# A nanobody against a ClbS/DfsB family helix bundle

The target is a ClbS/DfsB family four-helix bundle protein from Bacillaceae, or possibly one domain of it. The site is mostly helical, mixing hydrophobic and polar residues with several glutamates.

Target sequence: MARPQNKEDLIQASNDHFAELFQRIQSIPEPLRTNEFEFPGLNRSIRDLICHLHEWHLFLENWYTTGMNGEKPAMPAEGYTWRTTPDLNRSIQEKYSRTELSVGIDLVKESHERMMELIESHTNEELFTKKYYKWPGTSSLGAYFVSNTSSHYVWANKIIKKYENHLKRNKVSHKN

Starting nanobody: EVQLVESGGGLVQAGGSLRLSCVASGITDFKHLLAWYRQPPGNERDWVATILGTLIQYADSVKGRFTVSRDNAKNTLYLQMNSLEPEDTATYYCWDQRHKIWGQGTLVTVSS

In silico complex, binder last:
């Protein structure tokens, strides 16, 4: 999937991939939606994936509000650097380790809606002209949204697709 | 049309408290970024506080003294101001980022 390079494409891709994510989850039988994945990775379940998406929305909200008010945000989070993002992601998984899947779904739907509202409140030039705002550095504001919405949802969809394929293999195996 | 109306300003002695309200009228969805700003006499508007979802941020000069809250059923944003100082004297404005509108402001005067 091509990375969005303008406001209209960003909004469309983010909403399409978000809807695809939930259509894919819903296609999995309800008892199987809470299982741990049998393949390796930090995020062990659908719950882990969607809470991970949600937390990165919250990080972006913090960067945005801090930066737009003229201060330099601590990116990706307080006490972390981009080099220590793997440690940050482990802390996210632990933070949500007891969150019910239904609660995680509500959280990410709400934060996705807030992401779309922030994007809508900016012009295409504000979003996709590099260095238009100081706090994103050499990147664009829109690139930060792409990474935390459309592209992030593509990543999550791929992992859930992998889980679907695993379920199909197990179902065929049991028939025999 | 969407309008914002601030109220609750007035004259107060240093150390006192005030609660400001910002009521939205017209068709609005209060789920987006809202903020309080203030404009001291003869100065630029300064950011005071922002609310976005569960995130609330404050300017350093008001942390611990001011509290933002909202009542979505009433489309109202609040600013509780405690331990007021003469430096807090300003016209206070609410900002709705989705609609790109300001209220008309409410004056707070803090006397020493």
């Amino acid at each position: 999937m091509a990375r969005p390079q303008n406001k209209e494409d960003l909004i469309q891709a983010s909403n399409d991939h978000f809807a695809e994510l939930f259509q894919r989850i819903q296609s999995i039988p309800e008892p199987l939606r809470t299982n741990e994945f049998e393949f390796p990775g930090l995020n062990r379940s659908i719950r882990d994936l969607i809470c991970h998406l949600h937390e990165w929305h919250l990080f972006l909200e913090n960067w945005y509000t801090t930066g737009m008010n003229g201060e330099k945000p601590a990116m990706p989070a307080e006490g972390y650097t981009w080099r220590t993002t793997p440690d940050l992601n482990r802390s996210i998984q632990e933070k949500y380790s007891r969150t019910e899947l239904s609660v995680g779904i509500d959280l990410v739907k709400e934060s996705h809606e807030r992401m779309m509202e922030l994007i809508e409140s900016h012009t295409n030039e504000e979003l996709f002209t590099k260095k238009y705002y100081k706090w994103p550095g050499t990147s664009s504001l829109g690139a930060y949204f792409v990474s935390n919405t459309s592209s992030h949802y593509v990543w999550a969809n791929k992992i859930i697709k992998k889980y679907e394929n695993h379920l199909k293999r197990n179902k065929v195996s049991h028939k025999n | 049309e969407v309008q914002l109306v601030e109220s609750g300003g007035g004259l107060v002695q240093a150390g006192g408290s005030l609660r400001l309200s910002c009521v939205a009228s017209g068709i609005t969805d209060f789920k987006h970024l809202l903020a309080w700003y203030r404009q001291p006499p003869g100065n630029e508007r300064d950011w005071v506080a922002t609310i976005l979802g569960t995130l609330i941020q404050y300017a350093d000069s008001v942390k611990g003294r001011f509290t933002v809250s909202r009542d979505n059923a009433k489309n109202t944003l609040y600013l509780q101001m405690n331990s007021l100082e003469p430096e807090d004297t300003a016209t206070y404005y609410c900002w709705d980022q989705r609609h790109k509108i300001w209220g008309q402001g409410t004056l707070v005067t803090v006397s020493s």

Residues are numbered sequentially along each chain, not by an antibody scheme. Every structure and binding effect here is predicted rather than measured. Each design carries replacements in the nanobody and is compared with its parent, the best design so far.

## CDR2 and the CDR3 edge

What happens on changing Leu55 to Asp in CDR2?

Result: The design ranks worse. Leu55 packs against target Glu61 and Thr65. Asp keeps Thr65 and hydrogen-bonds to it and target Asn62, but binder Gln57 loses its bonds to both. A negative charge near target Glu61 may also be unfavorable.

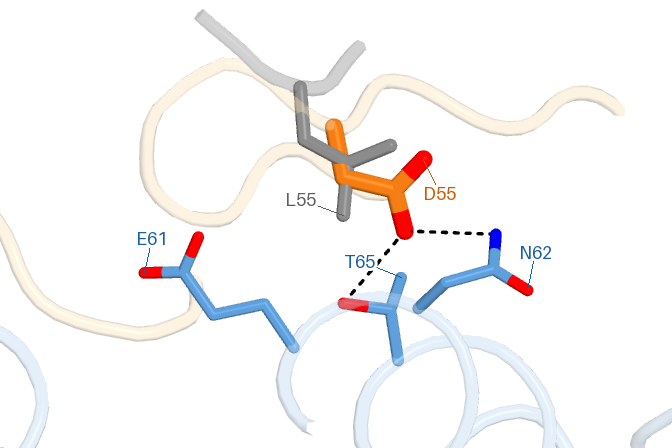
Leu55 to Asp beside target Glu61, Asn62 and Thr65, with the old side chain gray, the new orange and target residues blue. Dashes in these pictures mark polar contacts in a single prediction; only those that persist from model to model count as bonds in the text.

How does Thr50 to Lys, also in CDR2, fare?

Result: Predicted affinity decreases. Thr50 only grazes target Thr65 and Asn69, whereas Lys hydrogen-bonds to target Tyr64, Ser121 and His122 in a different pose. The long side chain may not fit the original arrangement.

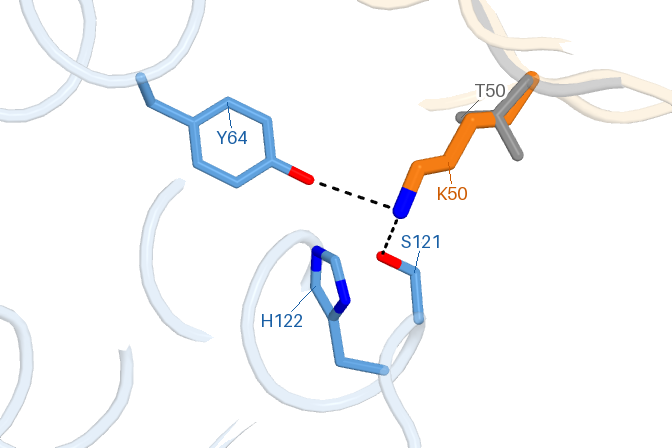
Thr50 to Lys with target Tyr64, Ser121 and His122, the old binder overlaid on the new pose.

What about Gly53 to Lys in CDR2 with Lys100 to Arg in CDR3?

Result: The design ranks far worse and has no reliable pose. In the parent, Gly53 brushes target Arg114, and Lys100 bonds to the backbone of target Ser121. Lys53 might repel that arginine, but neither replacement is tested alone.

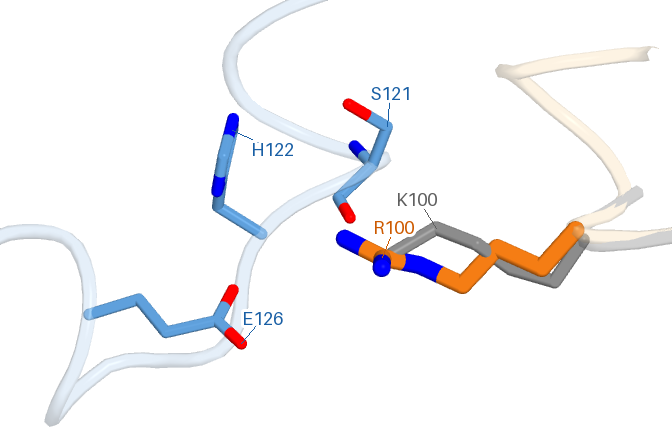
Lys100 to Arg on the parent's pose, near target Ser121, His122 and Glu126.

## CDR1 and its neighbors

What does Lys31 to Tyr do in CDR1?

Result: Predicted affinity increases, and this design becomes the parent. Lys31 hardly reaches target Glu113 and Arg114. Tyr packs against target Arg114, Glu117 and Leu118 and hydrogen-bonds to Glu61. The ring probably helps by covering the leucine and the nonpolar stems of the charged side chains.

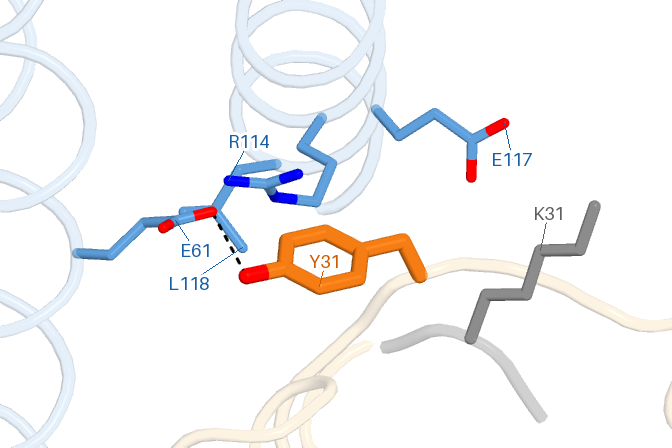
Lys31 to Tyr among target Glu61, Arg114, Glu117 and Leu118, the old binder overlaid on the new pose.

What follows from Tyr31 to Arg with Leu33 to Phe?

Result: The pair is inferior by the score. Arg31 has no lasting target contact, while Phe33 keeps leucine's packing on target Tyr64 and Met68 and adds Thr65. Losing the ring at 31 is a plausible cause, though Phe33 may contribute.

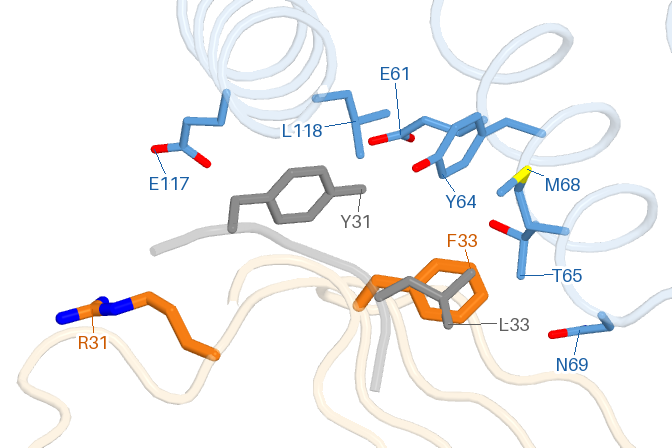
Tyr31 to Arg and Leu33 to Phe near target Glu61, Tyr64, Thr65, Met68, Glu117 and Leu118.

And Tyr31 to Phe with His32 to Arg?

Result: This design is superior by the score and becomes the parent. Phe31 retains the packing on target Arg114, Glu117 and Leu118, loses the hydrogen bond to Glu61, and bonds to Glu117 through backbone. His32 skims target Ser121, and Arg32 makes no steady contact. The tyrosine hydroxyl seems dispensable, but neither replacement can be credited alone.

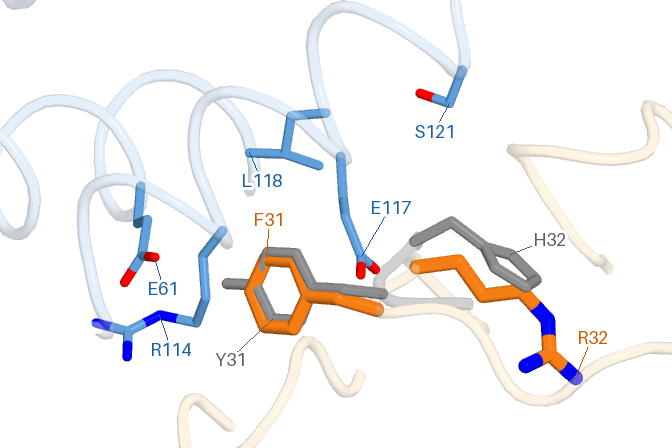
Tyr31 to Phe and His32 to Arg near target Glu61, Arg114, Glu117, Leu118 and Ser121.

What is the effect of Leu33 to Ile?

Result: Predicted affinity decreases sharply, and the pose becomes uncertain. Leu33 rests on target Tyr64, Thr65 and Met68. Ile is equally large but branches nearer the backbone, so shape may matter beyond hydrophobicity.

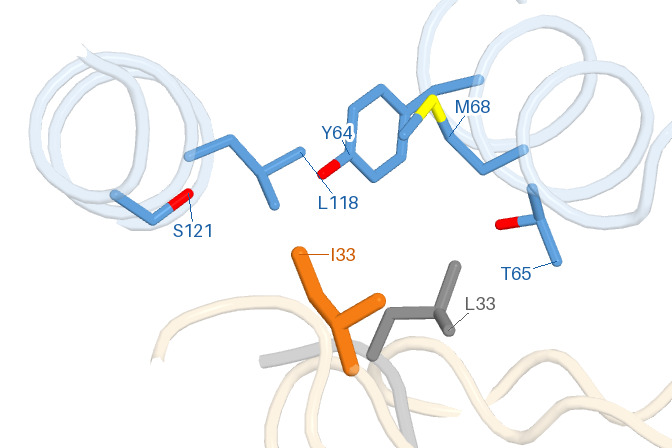
Leu33 to Ile on the parent's pose, near target Tyr64, Thr65, Met68, Leu118 and Ser121.

How about Leu33 to Met with Thr50 to Val in CDR2?

Result: The design ranks far worse, with no dependable pose. Met alters the shape facing target Tyr64 and Met68. In this parent, Thr50 packs on target Thr65 and Asn69 and hydrogen-bonds to the latter, a bond valine's side chain cannot make. Either change could be responsible.

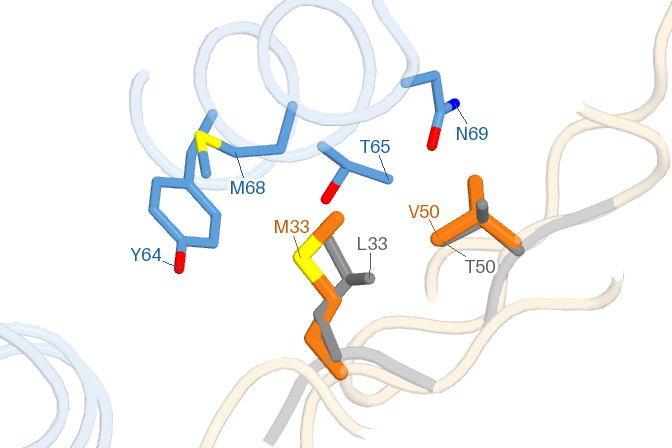
Leu33 to Met and Thr50 to Val on the parent's pose, near target Tyr64, Thr65, Met68 and Asn69.

## Around target Tyr64, Met68 and Leu118

What comes of Leu55 to His with Gln97 to Tyr in CDR3?

Result: Predicted affinity decreases greatly, and the model cannot place the binder confidently. The parent's Leu55 lies against target Asn62 and Thr65, and its Gln97 against target Met68. Rigid rings may fit poorly at either spot.

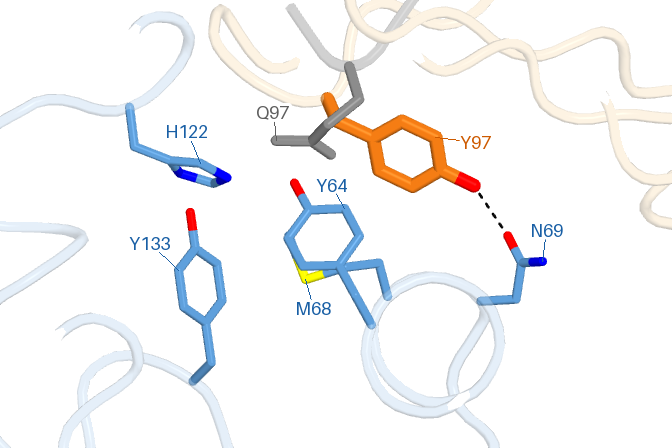
Gln97 to Tyr near target Tyr64, Met68, Asn69, His122 and Tyr133.

How does Leu52 to Arg in CDR2 compare?

Result: It is far inferior by the score and lacks a trustworthy pose. Leu52 packs on target Tyr64 and Leu118, a hydrophobic patch where burying a long, charged side chain is probably costly.

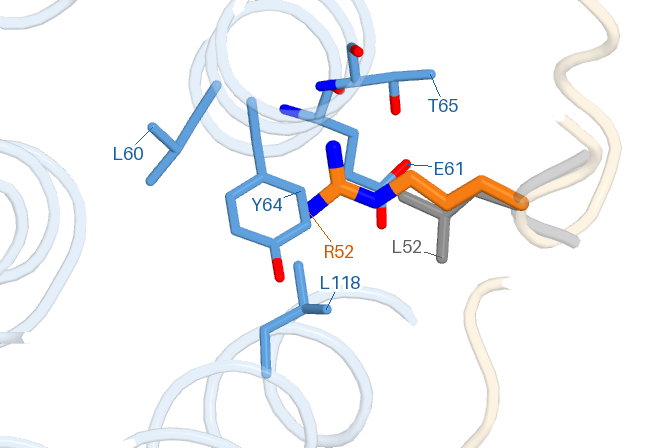
Leu52 to Arg on the parent's pose, near target Leu60, Glu61, Tyr64, Thr65 and Leu118.

What if Phe31 to Leu accompanies Leu52 to Phe?

Result: The design ranks far worse. Leu31 touches only target Glu113, abandoning the patch the ring covers. Phe52 keeps target Leu118 but trades Tyr64 for Glu61 and Arg114. Binder Arg32 gains a salt bridge to target Glu117, while binder Trp47 loses target Asn69 and Glu71. Moving the ring apparently unsettles the wider interface.

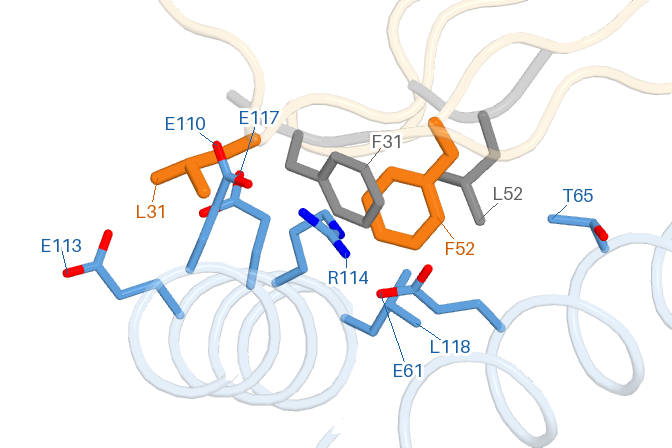
Phe31 to Leu and Leu52 to Phe near target Glu61, Glu113, Arg114, Glu117 and Leu118.

What happens with Leu55 to Gln and Gln97 to Trp?

Result: Predicted affinity decreases steeply, with no credible pose. Gln is more polar than the leucine lying on target Thr65, and Trp adds bulk beside target Met68. Their effects cannot be separated.

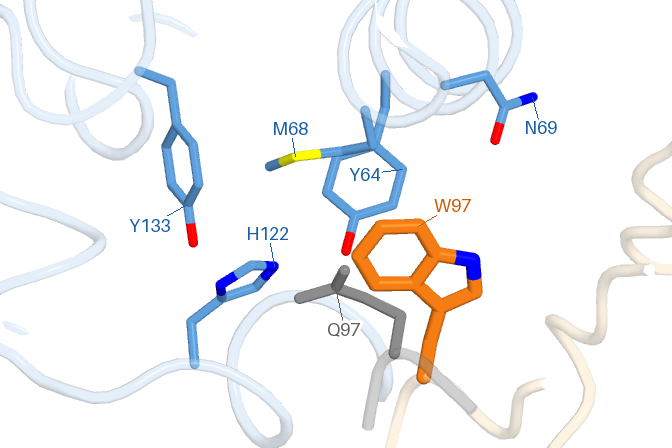
Gln97 to Trp near target Tyr64, Met68, Asn69, His122 and Tyr133.

And Gln97 to Lys alone?

Result: It ranks far worse, and its placement is unresolved. The parent's neutral Gln97 packs on target Met68. Together with the ring variants, this suggests a position that tolerates neither charge nor bulk, although only Lys is tested alone.

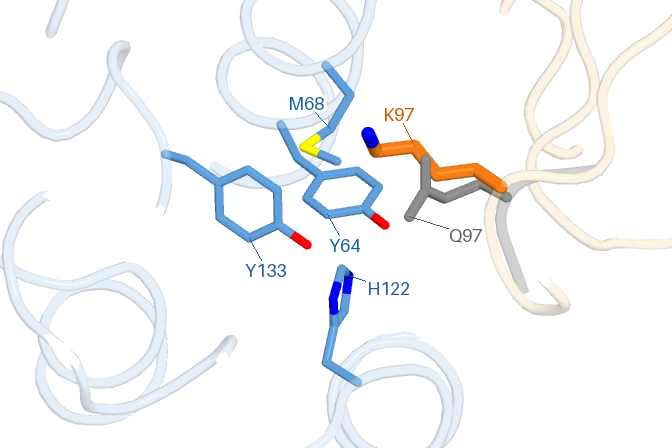
Gln97 to Lys on the parent's pose, near target Tyr64, Met68, His122 and Tyr133.

How do Leu33 to Phe and Leu52 to Ile fare together?

Result: The pair is far inferior by the score, without a convincing pose. Both leucines contact target Tyr64 in the parent. Phe33 allows a pose in an earlier design, which casts suspicion on Ile52, but the backgrounds differ.

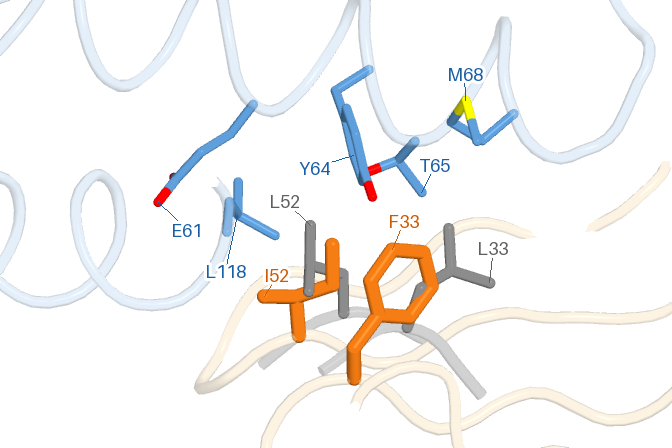
Leu33 to Phe and Leu52 to Ile near target Glu61, Tyr64, Thr65, Met68 and Leu118.

## Around target Thr66 and Asn69

What about Phe30 to Glu in CDR1 with Gln57 to Asp in CDR2?

Result: Predicted affinity decreases. Phe30 just grazes target Glu117, and Glu30 makes no stable contact. Gln57 packs on target Thr65 and hydrogen-bonds to Thr66 and Asn69. The shorter Asp keeps only Asn69 and sits near target Glu71, so lost bonds and charge repulsion may both contribute.

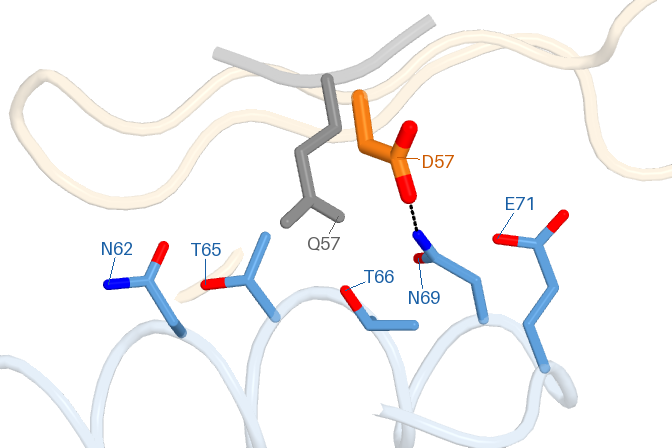
Gln57 to Asp near target Asn62, Thr65, Thr66, Asn69 and Glu71.

What does Thr50 to Ile do?

Result: The design ranks far worse, and no pose is predicted with confidence. Ile is larger and lacks a hydroxyl to bond with target Asn69. Along with the Lys and Val variants, this suggests a need for a small polar side chain.

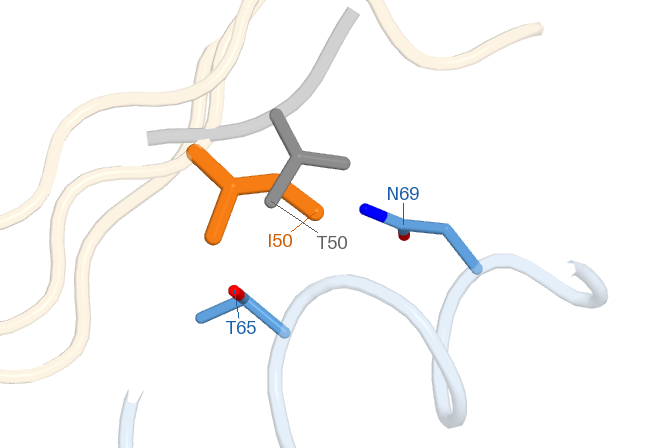
Thr50 to Ile beside target Thr65 and Asn69.

## The whole interface

The best design carries Lys31 to Phe and His32 to Arg. It ranks far better than the start, and its interface is confidently predicted.

Final nanobody: EVQLVESGGGLVQAGGSLRLSCVASGITDFFRLLAWYRQPPGNERDWVATILGTLIQYADSVKGRFTVSRDNAKNTLYLQMNSLEPEDTATYYCWDQRHKIWGQGTLVTVSS

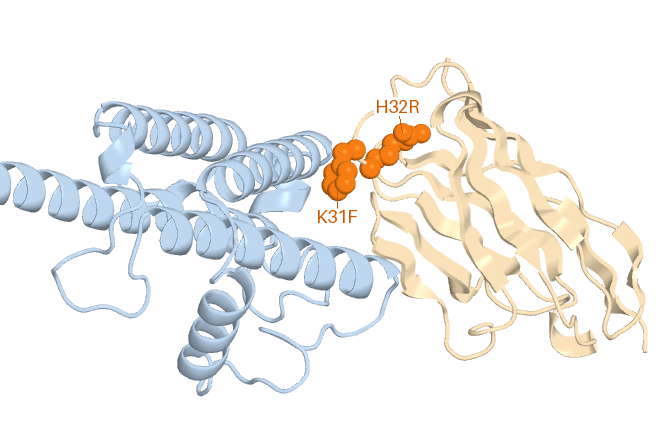
The final complex, target pale blue and binder pale orange, with side chains that differ from the start as orange spheres.

The predictions favor an aromatic ring at binder position 31, covering target Arg114, Glu117 and Leu118. They favor leucines at 33, 52 and 55, spread across target Tyr64, Thr65, Met68 and Leu118. Neutral polar side chains suit 50, 57 and 97: binder Thr50 and Gln57 bond to target Asn69, and binder Gln97 rests on target Met68. Binder Trp47, against target Asn69 and Glu71, and binder Arg98 and Lys100, near target Ser121 and Glu126, complete the interface, though none is varied alone.

The predictions disfavor reshaping the leucines, enlarging Thr50 and adding charge at 52, 55 or 97, even though the site is rich in glutamates.